User: A lone tryptophan sits in the loop between a helix and a strand at this site on a bacterial YcfA family protein. How does my nanobody meet the site?

Target: MSKWTATKAKYVLAALLQIGWNIKRQSGSHRILSRSNWPDYVFAFHDNEEIGPRMLARIAKHTGLRPEDL

Starting nanobody: QVQLVESGGGSVQAGGSLRLSCAASGYTDGIRQTAWFRQAPGKGDERVAVIFIADGSTNYADSVKGRFTISQDNAKNTVYLQMNSLKPEDTALYYCASLTRISKKAFEMNWGQGTQVTVSS

Computed backbone of the complex, before any changes:
């Protein structure tokens, strides 16, 4: 069973910021996120876009996001 | 909801200083971090500084390290950006953004409109 529930991109972004990411640069819907000791991550979603469970799992792999952070 | 209003922008000669203010109103108890960004013509927006409310930690873009200082006055719900040793390449629209807790698990970003900084040589 998936632990991830489809979530709007703006809330996923806010959760990433809460766990220690920060926006390094942005242009349009593209945001380059940075975090100490992590490679930069490109978060390229429009704010109201729904991000489904499979994509959330991929984001988690690159960012350390957990289901309980949402 | 949180509203952010910037002030303190203006024109200054190279080598000068300015202090920007980002005043927050509304539900300010939930603010977790505040960042300053700048937008110069023909470039994407750059985060110049961020302050994390919980531990007071800060981070700066390499282009401003040693010259800019972000700080907070929680009694006034205001975050400051002290800009020293200004250069013409610092010319930009500066705006702030805050990450705010709106419920147990939900956060949102709030954005200000910006204040113009112009540095002449």
């Amino acid at each position: 069973m998936s632990k991830w529930t489809a979530t709007k991109a703006k809330y996923v972004l806010a959760a990433l910021l809460q766990i220690g990411w920060n926006i390094k640069r942005q242009s349009g819907s593209h945001r380059i996120l940075s975090r100490s000791n992590w490679p930069d991550y490109v978060f390229a979603f429009h704010d109201n876009e729904e991000i489904g469970p499979r994509m959330l799992a991929r984001i988690a792999k690159h960012t350390g996001l957990r289901p309980e952070d949402l | 909801q949180v509203q952010l209003v910037e002030s303190g922008g203006g024109s200054v000669q190279a080598g000068g200083s300015l202090r920007l203010s980002c005043a927050a109103s509304g539900y300010t108890d939930g603010i977790r971090q505040t960042a300053w960004f700048r937008q110069a013509p023909g470039k994407g927006d750059e985060r110049v500084a961020v302050i994390f409310i919980a531990d007071g930690s800060t981070n700066y873009a390499d282009s401003v390290k040693g010259r800019f200082t972000i700080s907070q006055d929680n009694a006034k719900n205001t975050v400051y950006l002290q800009m020293n040793s200004l250069k013409p390449e610092d010319t930009a629209l500066y705006y702030c953004a805050s990450l705010t807790r709106i419920s147990k698990k939900a956060f949102e970003m709030n954005w200000g409109q910006g204040t113009q900084v112009t540095v002449s040589s």

Advisor: All structures and outcomes here are predictions, with no affinity measurements behind them. Numbering is sequential along each chain, not by an antibody scheme.

The binder's framework lies along the target strand. Its D45 and R47 form backbone hydrogen bonds with target Q26 and K24, respectively, while its F37, Y95 and W111 gather around target I23 and Q26. In CDR3, binder L99, F107 and M109 cover the helix face formed by target A14, L17 and Q18.

User: What does Q33F in the binder's CDR1 do?

Advisor: Predicted affinity is lower than for the parent sequence, meaning the best design so far. Binder Q33 grazes target L17 and N22, and with phenylalanine there is no reliable pose. A rigid ring without hydrogen-bonding groups may suit this partly polar spot poorly.

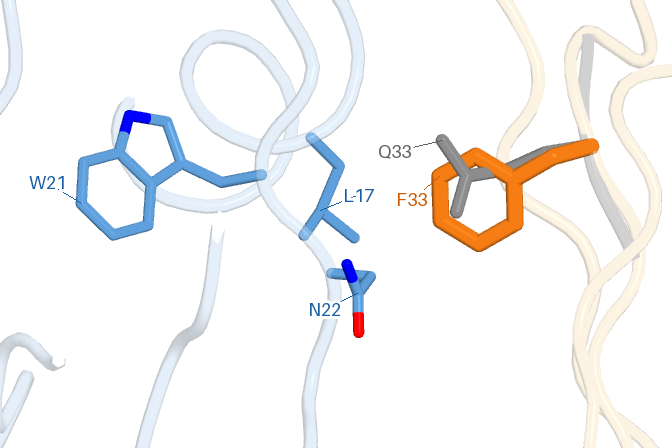
Q33F overlaid on the parent pose, with the old side chain gray, the new one orange, and target L17, W21 and N22 blue. These views use one predicted model apiece and draw its polar contacts as dashes; the description keeps to bonds found in a majority of the models.

User: And M109E in CDR3?

Advisor: This variant comes out behind in the prediction. Binder M109 rests against target L17, whereas the variant cannot be placed with confidence. The likely cost is putting a charge against a hydrophobic side chain.

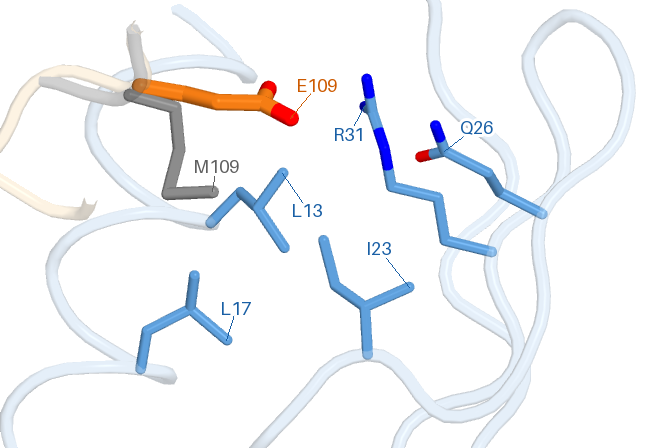
M109E overlaid on the parent pose, near target L13, L17 and I23.

User: What about F107Q with E108A?

Advisor: The predicted effect is negative. Binder F107 lies against target A14 and Q18, while binder E108 only brushes that alanine. Losing the ring is a plausible cause, but the new pose is uncertain and the two changes are not separated.

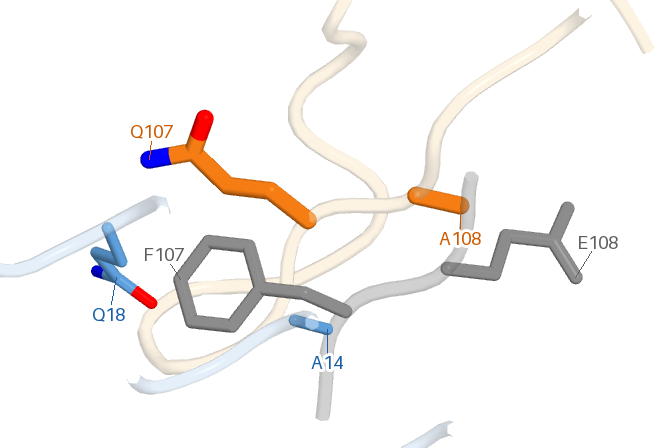
F107Q and E108A beside target A14 and Q18.

User: Suppose R101Q accompanies M109E?

Advisor: Predicted affinity is again lower. Binder R101 hardly reaches target Q18, binder M109 covers target L17, and no dependable pose emerges once both are replaced. M109E is unfavorable alone, so this says little about R101Q.

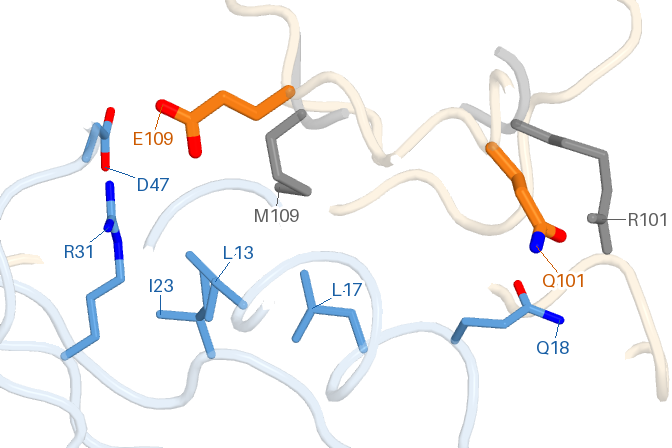
R101Q and M109E overlaid on the parent pose, near target L13, L17 and Q18.

User: How does F107Y fare?

Advisor: It comes out behind in the prediction. Tyrosine adds only a hydroxyl to the ring that meets target A14 and Q18, yet the binder's placement becomes uncertain. Perhaps that hydroxyl lacks room or a hydrogen-bond partner.

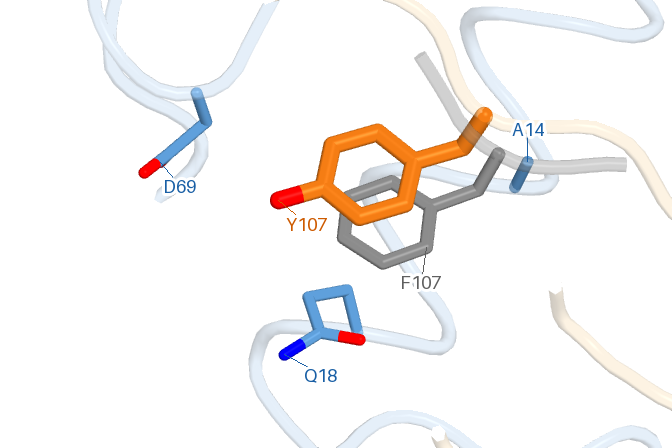
F107Y with target A14, Q18 and D69.

User: What happens with Q33K?

Advisor: Predicted affinity is higher, and this variant becomes the parent sequence. Where glutamine made glancing contact, binder K33 lies along target L17 and hydrogen-bonds to target N22 and the backbone of L17 and W21, the loop tryptophan. Binder R47 also gains a hydrogen bond to the target I23 backbone. Lysine's long, flexible chain probably delivers its amine to oxygens that glutamine reaches poorly and phenylalanine cannot satisfy.

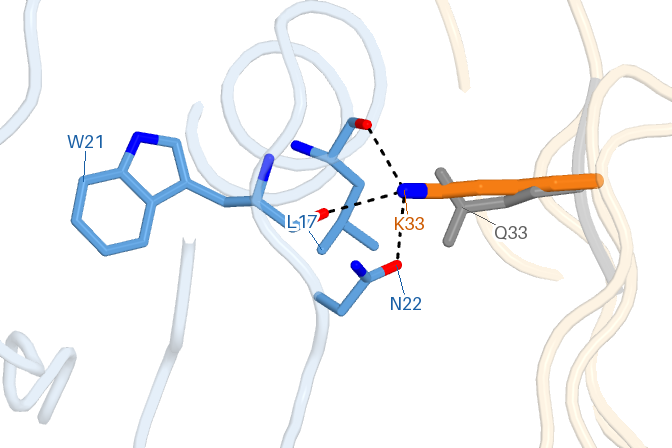
Q33K beside target L17, W21 and N22.

User: And M109I?

Advisor: The predicted effect is positive, so I109 joins K33 in the parent sequence. Methionine leans on target L17 alone, while isoleucine also meets target L13 and A14. Its branched, nonpolar shape seems to fit this helix face more fully.

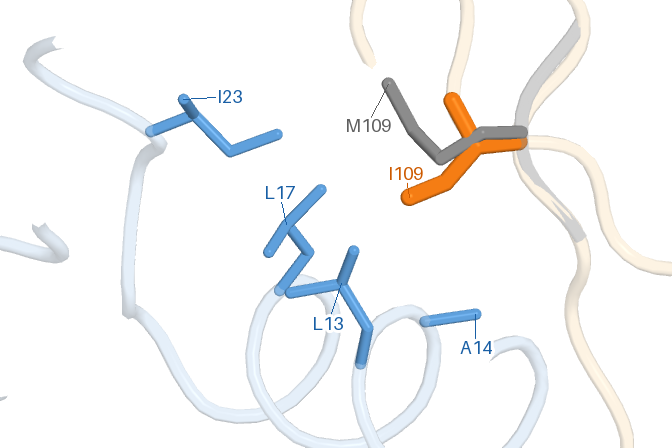
M109I among target L13, A14, L17 and I23.

User: What of F107L together with I109R?

Advisor: Predicted affinity is much lower. Binder F107 and I109 together cover target L13, A14, L17 and Q18, and the variant has no trustworthy pose. A charge on the hydrophobic patch, the missing ring, or both could be responsible.

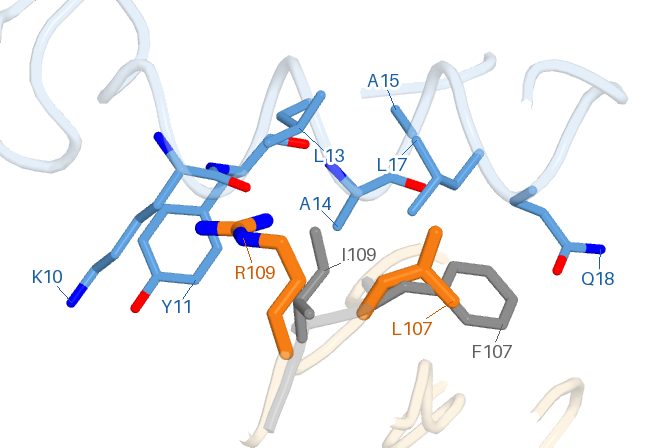
F107L and I109R overlaid on the parent pose, near target L13, A14, L17 and Q18.

User: How about L99M with I102L?

Advisor: The pair comes out far behind in the prediction. Binder L99 nestles against target A14, L17 and Q18, while binder I102 skims target Y11. The new contacts cannot be read reliably. Disturbing the more engaged L99 is the likelier cause, though neither change is isolated.

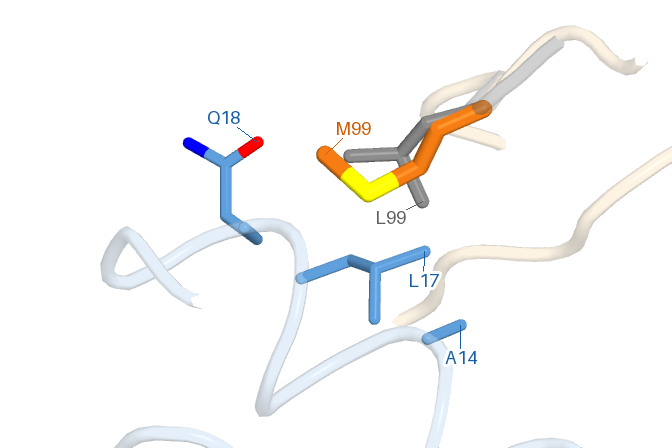
L99M overlaid on the parent pose, with target A14, L17 and Q18.

User: What does I109N do?

Advisor: Its predicted effect is strongly negative. Isoleucine's fit against target L13, A14 and L17 gives way to an unresolved pose. Asparagine is similar in size but polar, which suggests, as glutamate does, that this position needs a hydrophobic side chain.

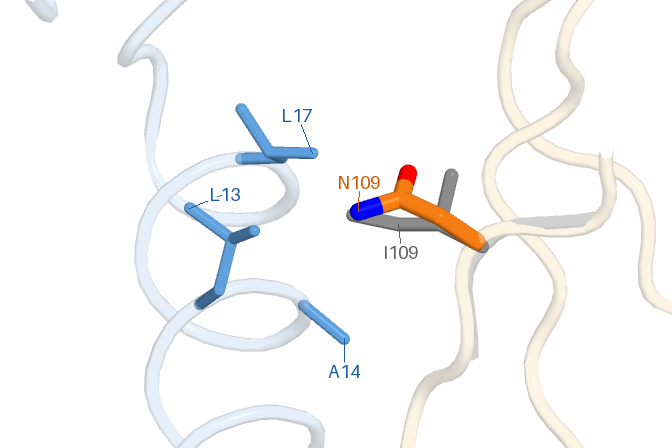
I109N facing target L13, A14 and L17.

User: And K105R, also in CDR3?

Advisor: Predicted affinity is about the same, and the parent sequence keeps lysine. Binder K105 lightly touches target E68 and D69. Arginine rests on target E68 and hydrogen-bonds to the backbone of target P67, E68 and L70. The contacts do not explain why these additions bring no gain.

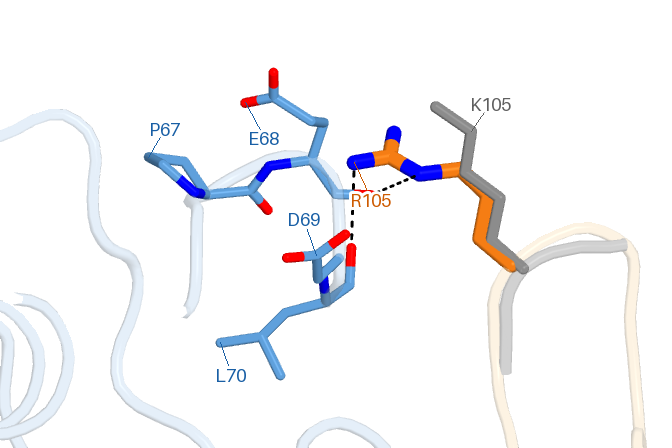
K105R alongside target P67, E68, D69 and L70.

User: What if F52W in CDR2 is paired with L99Y?

Advisor: This variant falls far behind in the prediction. Binder F52 just reaches target N22, binder L99 sits against the target helix, and their replacements yield no convincing pose. Tyrosine may crowd the helix, but the bulkier tryptophan could also contribute.

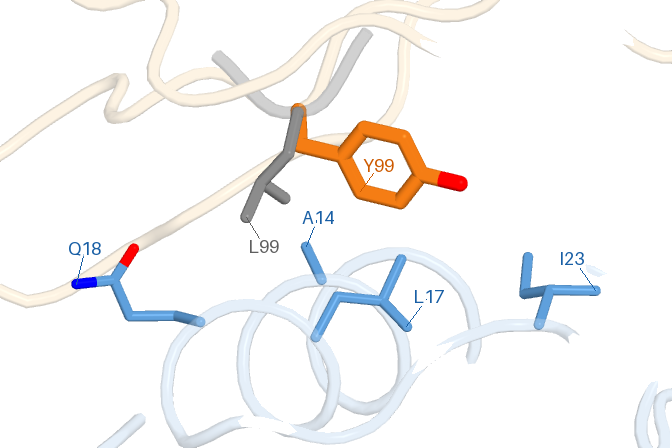
L99Y near target A14, L17, Q18 and I23.

User: And F52Y with T100V?

Advisor: The variant comes out ahead in the prediction, and both changes enter the parent sequence. Binder Y52 turns a faint contact with target N22 into a hydrogen bond, while binder position 100 has no steady target contact before or after. The new hydroxyl is a plausible explanation, but valine might help indirectly by shaping CDR3.

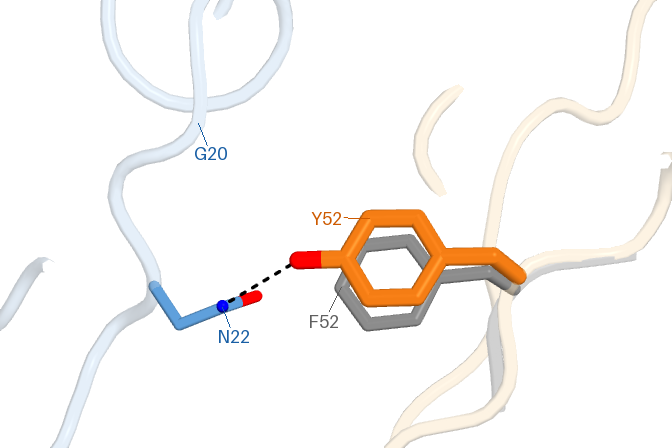
F52Y beside target G20 and N22.

User: How does K105T compare?

Advisor: The predicted effect is roughly neutral, so the change is not kept. Lysine now brushes target D69 and L70, and threonine grazes those and target E68. With a short side chain faring like the long ones, this position appears peripheral.

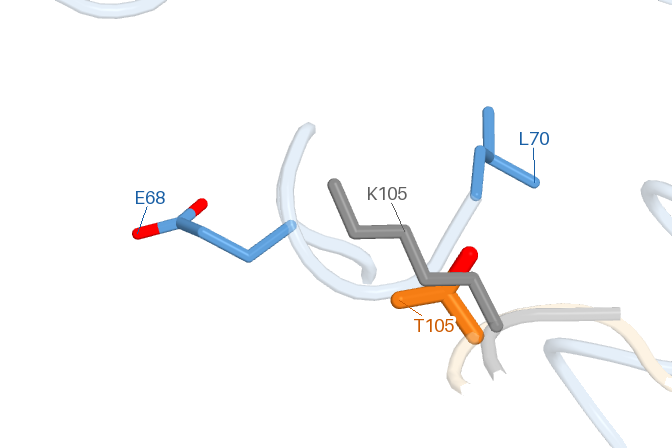
K105T near target E68 and L70.

User: What about F107V?

Advisor: Predicted affinity is far lower. Valine still sits against target A14 and Q18, as phenylalanine does, so the contact partners alone do not explain the drop. The broad ring may cover more surface or help hold CDR3 in shape.

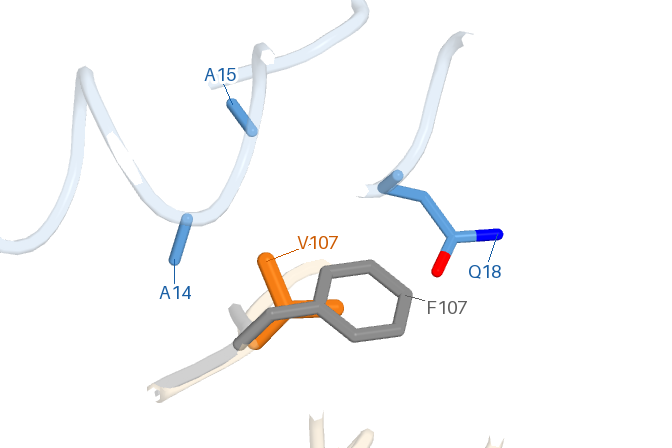
F107V with target A14, A15 and Q18.

User: And E108G?

Advisor: It comes out about level in the prediction, leaving the parent sequence unchanged. Glutamate and glycine both merely skim target A14, although binder I102 now settles against target Y11. The glutamate side chain seems to contribute little.

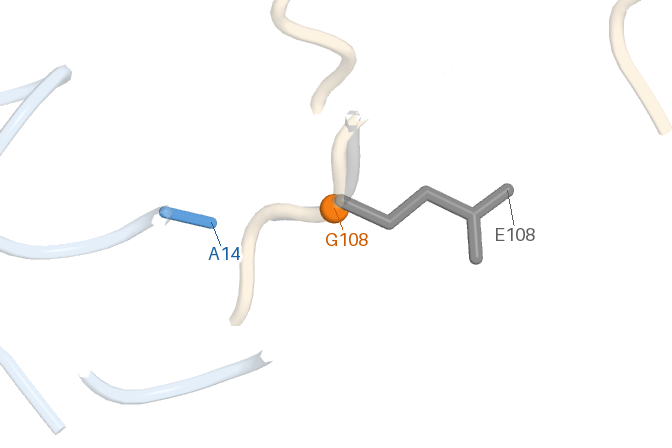
E108G next to target A14.

User: Which design is best overall, and what does this target want?

Advisor: The best carries Q33K, F52Y, T100V and M109I. It comes out far ahead of the start in the prediction, with a confidently modelled interface.

Final nanobody: QVQLVESGGGSVQAGGSLRLSCAASGYTDGIRKTAWFRQAPGKGDERVAVIYIADGSTNYADSVKGRFTISQDNAKNTVYLQMNSLKPEDTALYYCASLVRISKKAFEINWGQGTQVTVSS

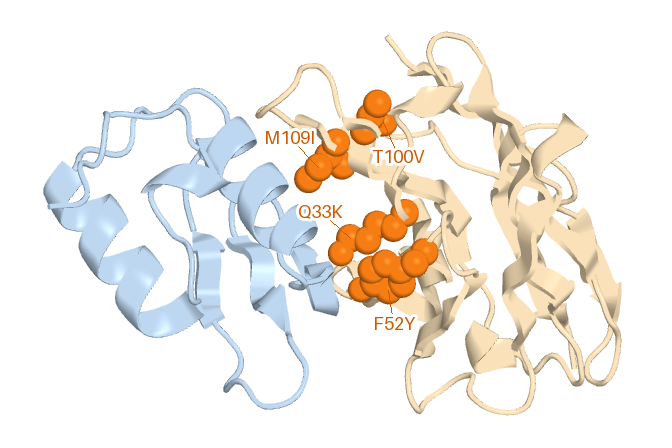
The whole final complex, with the target pale blue, the binder pale orange, and side chains that differ from the start as orange spheres.

Against the helix face of target L13, A14, L17 and Q18, the predictions favor closely fitting hydrophobic side chains: isoleucine at binder 109 and phenylalanine at 107. Leucine at binder 99 also looks worth keeping, though it is only replaced alongside other changes.

Around the target's L17 and W21 backbone and its N22, they favor hydrogen-bond donors with reach: lysine at binder 33 and possibly tyrosine at 52, whose effect is not separated from T100V. Binder F37, D45, R47, Y95 and W111 hold the target strand in the model, but no variant probes them. Binder 105 and 108 tolerate the single changes tried.

The predictions argue against polar or charged side chains at binder 109, phenylalanine at 33, and either shrinking F107 or adding a hydroxyl to its ring.